Designing a minibinder for a HicB antitoxin

How can a small helical protein grip a surface where acidic side chains lie among aromatic rings? Covering the rings sheds water favorably, but burying a carboxylate without a partner is costly. That is the problem posed by this site on a type II toxin-antitoxin system HicB family antitoxin from Bacteroidales. All structures and binding effects here are computed, and none has been tested experimentally.

Target sequence: MDRASKNVHFEGKWEGANKQVEVKLSLIIFEDSGSQVVYCPALDVYGYGVTEKEALDSFKVCLGEFLKYTLNKGTLHSEMAKMGWTIRKKKFTPPLFSKLLKINEDFSDIFNNHNFKKIDQNINIPILA

Starting binder, 63 residues: MSEKEKYRKLAKRAMKIVSELFEGEITEEIIEEAKEVLEELEKVEVPFYFRYLARVIKYFIDQ

The predicted pose of the binder on its target:
Amino acid sequence: MDRASKNVHFEGKWEGANKQVEVKLSLIIFEDSGSQVVYCPALDVYGYGVTEKEALDSFKVCLGEFLKYTLNKGTLHSEMAKMGWTIRKKKFTPPLFSKLLKINEDFSDIFNNHNFKKIDQNINIPILA
Amino acid sequence: MSEKEKYRKLAKRAMKIVSELFEGEITEEIIEEAKEVLEELEKVEVPFYFRYLARVIKYFIDQ
């Protein structure tokens, strides 16, 4: 009955948050076992599909679920810190590629052992009040 | 059926469970299905997306 209200979170303001920060993050697109995979190493979120478009759509759903869940649990900043983000009062700094290669085993494996494309995507991250 | 279609079906099943675990009240029935899906995901050694889905499912099972 109210599915339309639930889907607003990814494209607009996040429910329960005062503000959001727009950050440009790299997405890695590669083929794995005959399927397309989209991966955001900075947030450790994957998408999957038969086509690149399907994989990107899947990624957007998974990203929305991750952000919604961690915002609601109050753990978003701690999860980002575990992934290598530097979070100061009003500044969110994503991990550098070189840091990700050291701390993220999946990204290091993709970077060293797979052919991939890189695209940049603007992503809105909610700010905890 | 092609191997791509087998992986696609497993991915859809796993993503459905992940969505239910993130969104809903976690019931015993959902946890049992999650355990079955996790077992199937762990049989597939190579795909990165399946390793990701398994990690998410395991997080909820171990809570």

Every mutation is in the binder, and each variant is compared with the baseline, the best design so far. The first baseline is the starting binder, which has no reliable modeled placement on the target.

Rate Phe22 to Asn, Glu23 to Gln and Phe48 to Ala together: do they help, hurt or make no difference?

Prediction: They hurt. Helix 1 loses a ring and a charge, and helix 3 loses a ring. Neither design docks convincingly, so contacts cannot explain the decline. The baseline stays.

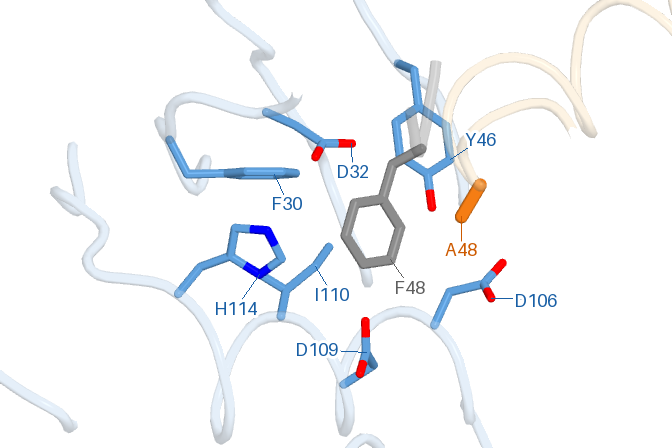
Phe48 to Ala near target Phe30, Tyr46 and Ile110, with the old side chain gray, the new one orange and target residues blue. Only one of the repeated predictions is pictured each time, with dashes for its possible hydrogen bonds; the text counts only contacts that most of the models share.

Evaluate Tyr52 to Trp: better binder, worse binder or equivalent?

Prediction: Better binder. A well-defined complex emerges, with Trp52 in helix 3 lying against target Asp44, Val45, Tyr46 and Cys62 and hydrogen bonding to the Asp44 backbone. The indole probably suits this spot by combining a broad nonpolar face with a hydrogen bond donor. This variant becomes the baseline.

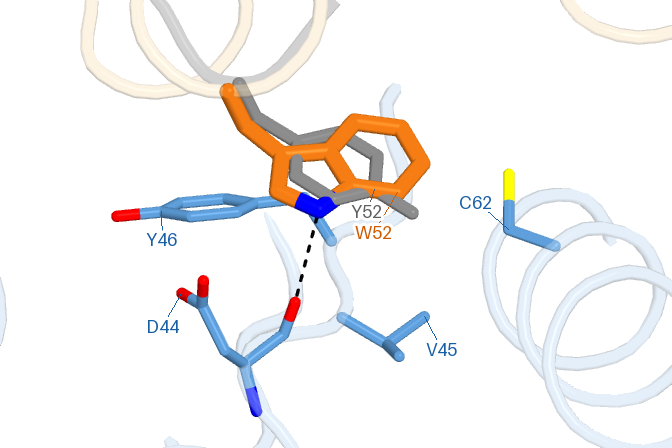
Tyr52 to Trp beside target Asp44, Val45, Tyr46 and Cys62.

Estimate whether combining Arg51 to Tyr, Trp52 to Arg and Arg55 to His improves, impairs or maintains binding.

Prediction: It likely impairs binding greatly, and the docking becomes uncertain. In the baseline, Arg51 forms salt bridges with target Asp106 and Asp109, and Arg55 with target Asp44 and Asp106. Helix 3 gives up both arginines along with its indole, so no single mutation can be blamed.

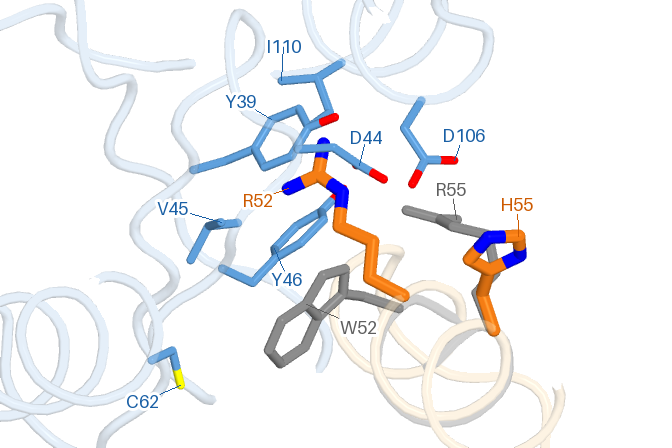
Trp52 to Arg and Arg55 to His, laid onto the baseline pose near target Asp44, Tyr46 and Asp106.

Can Val44 to Arg, Pro47 to Tyr and Phe48 to Pro together be regarded as beneficial?

Prediction: Yes, strongly, and all three enter the baseline. Loop position 44 makes no lasting contact before or after. Tyr47 rests on target Asp32 and Ser33, which proline only grazed. Pro48, at the start of helix 3, keeps phenylalanine's contacts with target Phe30, Tyr46, Ile110 and His114, but loses those with Asp106 and Asp109 and a backbone hydrogen bond to Asp32. In helix 1, binder Tyr7 gains contact with target Asp32, Ser35 and Tyr48, while binder Lys4 leaves target Gly34. The binder may be seating better, but the credit cannot be divided.

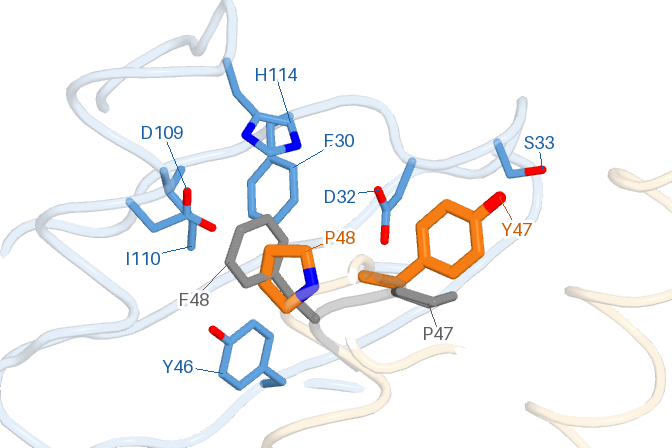
Phe48 to Pro and Pro47 to Tyr near target Phe30, Asp32, Ser33 and Tyr46.

Is the Glu23 to Arg variant worse at binding than the baseline?

Prediction: No, it is far better. Glu23 in helix 1 sits close to the like charge of target Glu65, whereas arginine forms a salt bridge with it. Turning repulsion into attraction probably explains the gain, and binder Tyr59 also acquires a hydrogen bond to target Tyr69. Arg23 is carried forward.

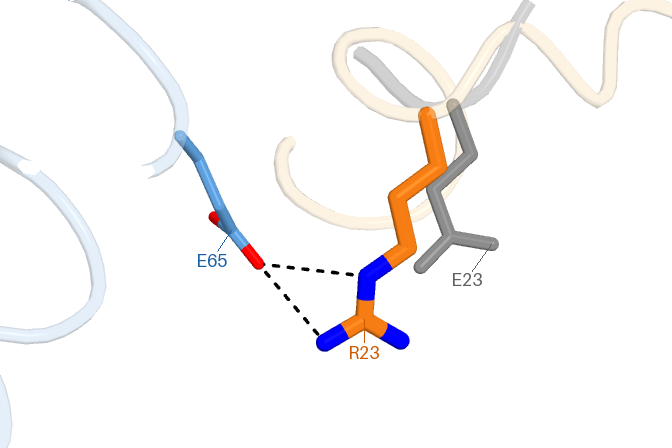
Glu23 to Arg beside target Glu65.

Does Met15 to Glu impair binding?

Prediction: No, binding is left essentially intact. This helix 1 position trades nonpolar contact with target Cys62 for a hydrogen bond to target Ser58, apparently an even exchange. The baseline keeps methionine.

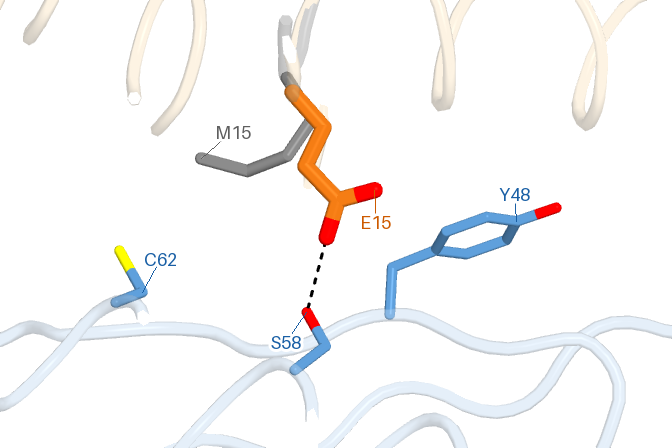
Met15 to Glu near target Ser58 and Cys62.

Rate Lys4 to Glu: does it help, hurt or make no difference?

Prediction: It is about neutral. Lysine, early in helix 1, only brushes target Ser33 and Gly34, and glutamate sits more closely against them. Both neighbors are uncharged, which may be why reversing the charge matters little. Lys4 stays.

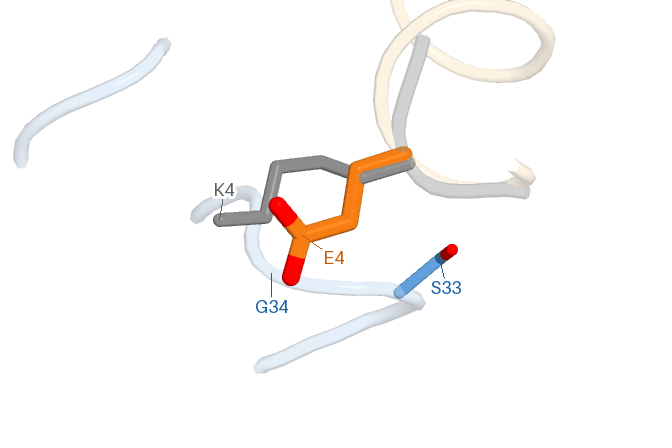
Lys4 to Glu beside target Ser33 and Gly34.

Evaluate Trp52 to Ile: better binder, worse binder or equivalent?

Prediction: Much worse binder. Isoleucine touches target Tyr39 and Tyr46 but loses Val45 and Asp44, including the backbone hydrogen bond. Binder Tyr49 and Tyr59 find new hydrogen bonds, while helix 1 loses contacts, among them the Arg23 salt bridge. Nonpolar character alone seems unable to replace the indole.

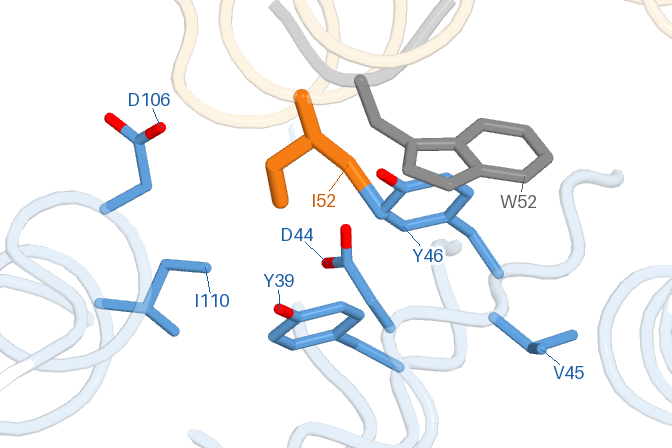
Trp52 to Ile near target Tyr39, Asp44, Val45 and Tyr46.

Estimate whether Arg55 to Asp improves, impairs or maintains binding.

Prediction: It likely impairs binding severely, leaving no dependable placement. Arginine bridges target Asp44 and Asp106. Aspartate would remove those salt bridges and point another negative charge at the pair, a plausible cause of the decline.

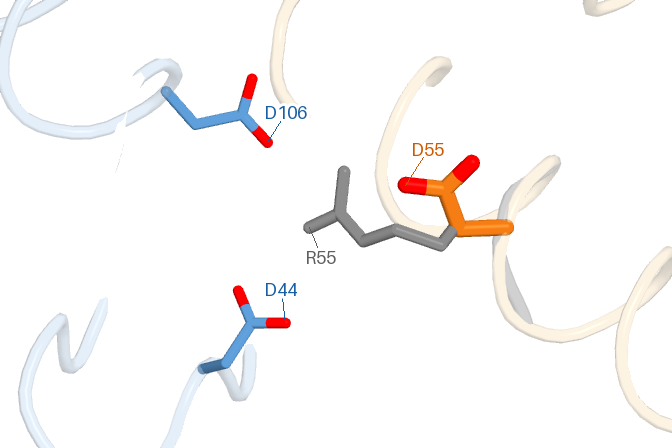
Arg55 to Asp, laid onto the baseline pose near target Asp44 and Asp106.

Can Phe22 to Val, Arg23 to Lys and Arg51 to Thr together be regarded as beneficial?

Prediction: No, they are very detrimental, and the complex becomes ill defined. Valine would cover less of target Glu65, Phe66 and Tyr69 than Phe22 does, and threonine cannot reproduce the Arg51 salt bridges. Lysine keeps the positive charge at position 23, but its own effect cannot be separated from the others.

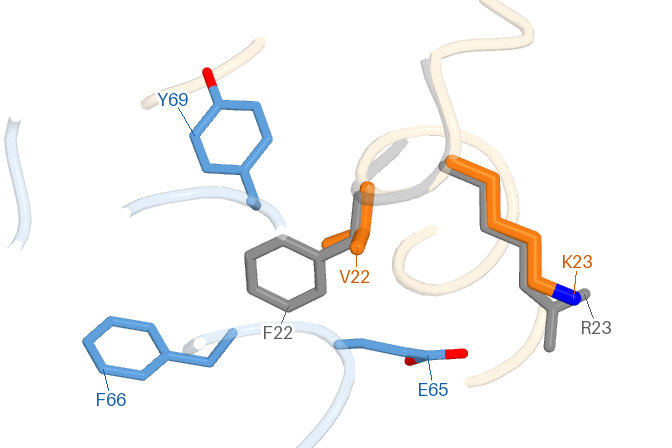
Phe22 to Val and Arg23 to Lys, laid onto the baseline pose near target Glu65, Phe66 and Tyr69.

Is the variant with Lys4 to Leu, Tyr47 to Phe and Gln63 to Asn worse at binding than the baseline?

Prediction: Yes, far worse. The local changes look mild: Leu4 meets target Gly34, Phe47 keeps target Asp32 and Ser33, and the terminal Asn63 loses a glancing contact with target Tyr69. Elsewhere, binder Pro48 parts from target Tyr46, and binder Tyr59 loses both its packing and its hydrogen bond with target Tyr69. These indirect losses may matter, though which mutation causes them is unclear.

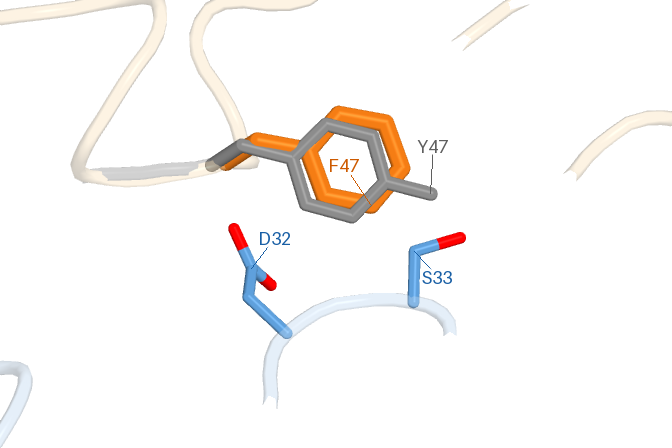
Tyr47 to Phe beside target Asp32 and Ser33.

Does combining Ala11 to Leu, Pro48 to Leu and Arg55 to Phe impair binding?

Prediction: Yes, heavily. The binder adopts a different pose. Position 11 in helix 1 moves from target Tyr48 to Tyr46, position 48 leaves the target's Phe30 patch for Phe66, Thr70 and Glu79, and Phe55 meets target Tyr69 instead of the aspartates. Added bulk, lost charge or both may dislodge the original arrangement.

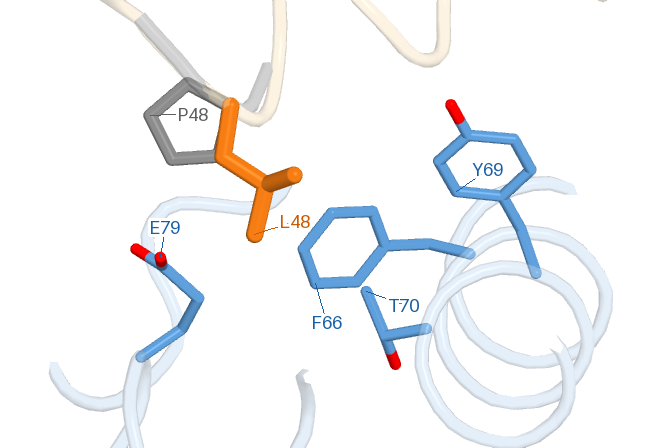
Pro48 to Leu near target Phe66, Thr70 and Glu79, with the old binder laid onto the new pose.

Rate Tyr47 to Asn: does it help, hurt or make no difference?

Prediction: It is about neutral. A hydrogen bond to target Asp32 replaces the ring's contact with Asp32 and Ser33. Helix 1 gains some packing, while binder Pro48 loses target Tyr46. This loop position apparently does not need a ring, though the baseline retains Tyr47.

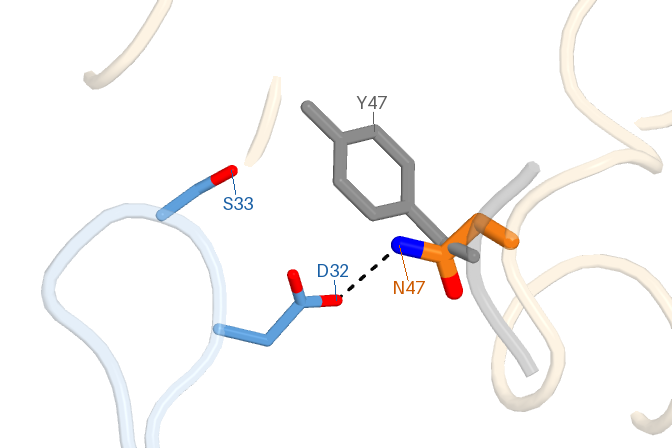
Tyr47 to Asn beside target Asp32 and Ser33.

Evaluate Tyr7 to Arg: better binder, worse binder or equivalent?

Prediction: Worse binder. Tyrosine spans target Asp32, Ser33, Ser35 and Tyr48, while arginine holds only Ser33, hydrogen bonding to its backbone. The binder's Tyr59 hydrogen bond also disappears. No salt bridge forms with Asp32, so the new charge seems a poor trade for the ring's coverage.

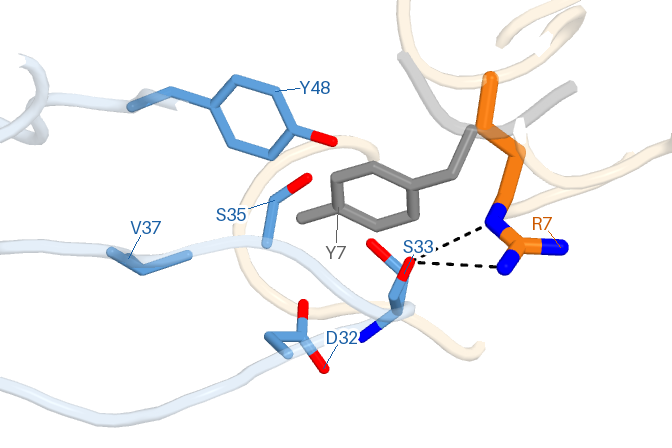
Tyr7 to Arg near target Asp32, Ser33, Ser35 and Tyr48.

Estimate whether Phe60 to Asp improves, impairs or maintains binding.

Prediction: It likely impairs binding greatly, and no trustworthy docking remains. Phe60, late in helix 3, lies against target Tyr69. A short, charged side chain is probably a poor partner for that ring and may also unsettle the helix.

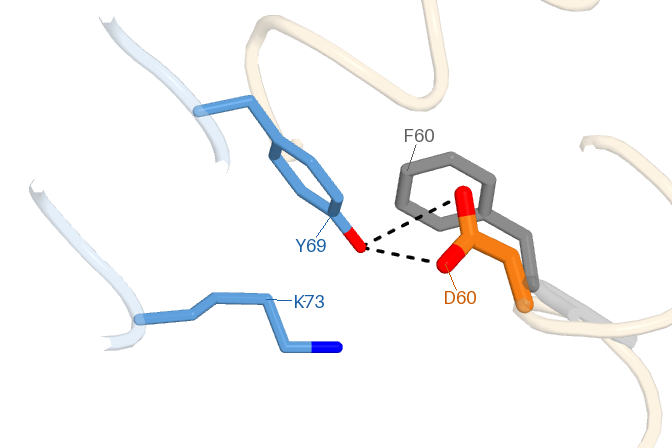
Phe60 to Asp, laid near target Tyr69 and Lys73.

Can Trp52 to Val be regarded as beneficial?

Prediction: No, it is highly detrimental, and the binder's placement becomes doubtful. Like isoleucine, valine lacks the indole's breadth and its donor for the target Asp44 backbone. Tyrosine, which is aromatic and can donate, also does less well here, suggesting that tryptophan's particular shape matters.

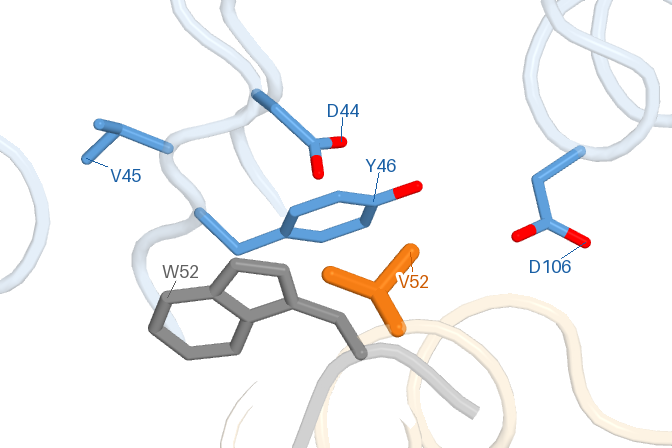
Trp52 to Val near target Asp44, Val45 and Tyr46.

Is the Tyr7 to Gly variant worse at binding than the baseline?

Prediction: Yes, it is worse. Glycine only skims target Tyr48 and loses Asp32, Ser33 and Ser35. Binder Arg8 and Pro48 also lose target Val50 and Phe30, respectively, although binder Arg23 lies closer against target Glu65. As with arginine, lost coverage is the likely cause, and glycine may loosen the helix too.

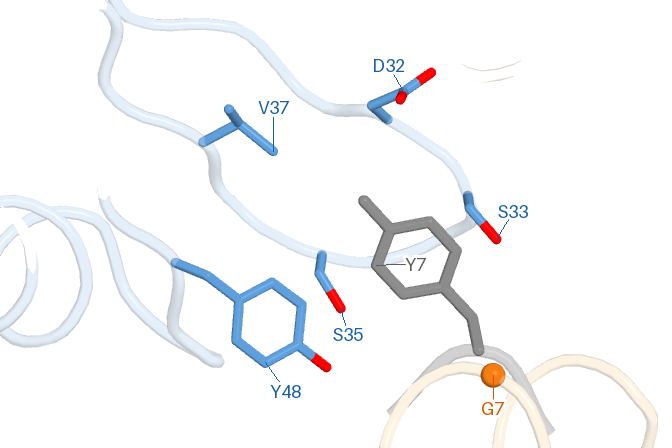
Tyr7 to Gly near target Asp32, Ser33, Ser35 and Tyr48.

The best design overall carries Glu23 to Arg, Val44 to Arg, Pro47 to Tyr, Phe48 to Pro and Tyr52 to Trp. It is predicted to bind far better than the starting binder, with a confidently modeled interface.

Final binder: MSEKEKYRKLAKRAMKIVSELFRGEITEEIIEEAKEVLEELEKREVYPYFRWLARVIKYFIDQ

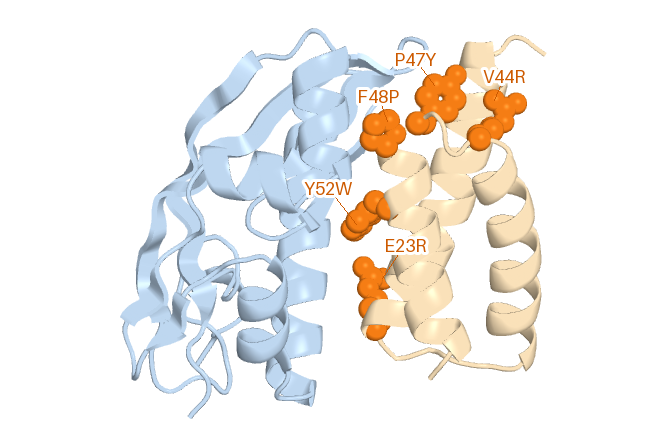
The final complex, with the target pale blue, the binder pale orange and side chains that differ from the start as orange spheres.

Against this target, the predictions favor well-placed rings flanked by positive charges. The clearest preferences are tryptophan at binder position 52, against target Asp44, Val45 and Tyr46; arginine at 55, facing target Asp44 and Asp106; and arginine at 23, facing target Glu65. Tyrosine at binder position 7 and phenylalanine at 60 supply favored aromatic coverage. Binder Phe22, Pro48 and Arg51 also occupy the interface, though they are only ever changed alongside other residues. Binder positions 4, 15 and 47 each tolerate a polar replacement, without gain. The predictions argue against acids at binder positions 23, 55 and 60, branched aliphatic side chains at 52, and giving up the ring at 7.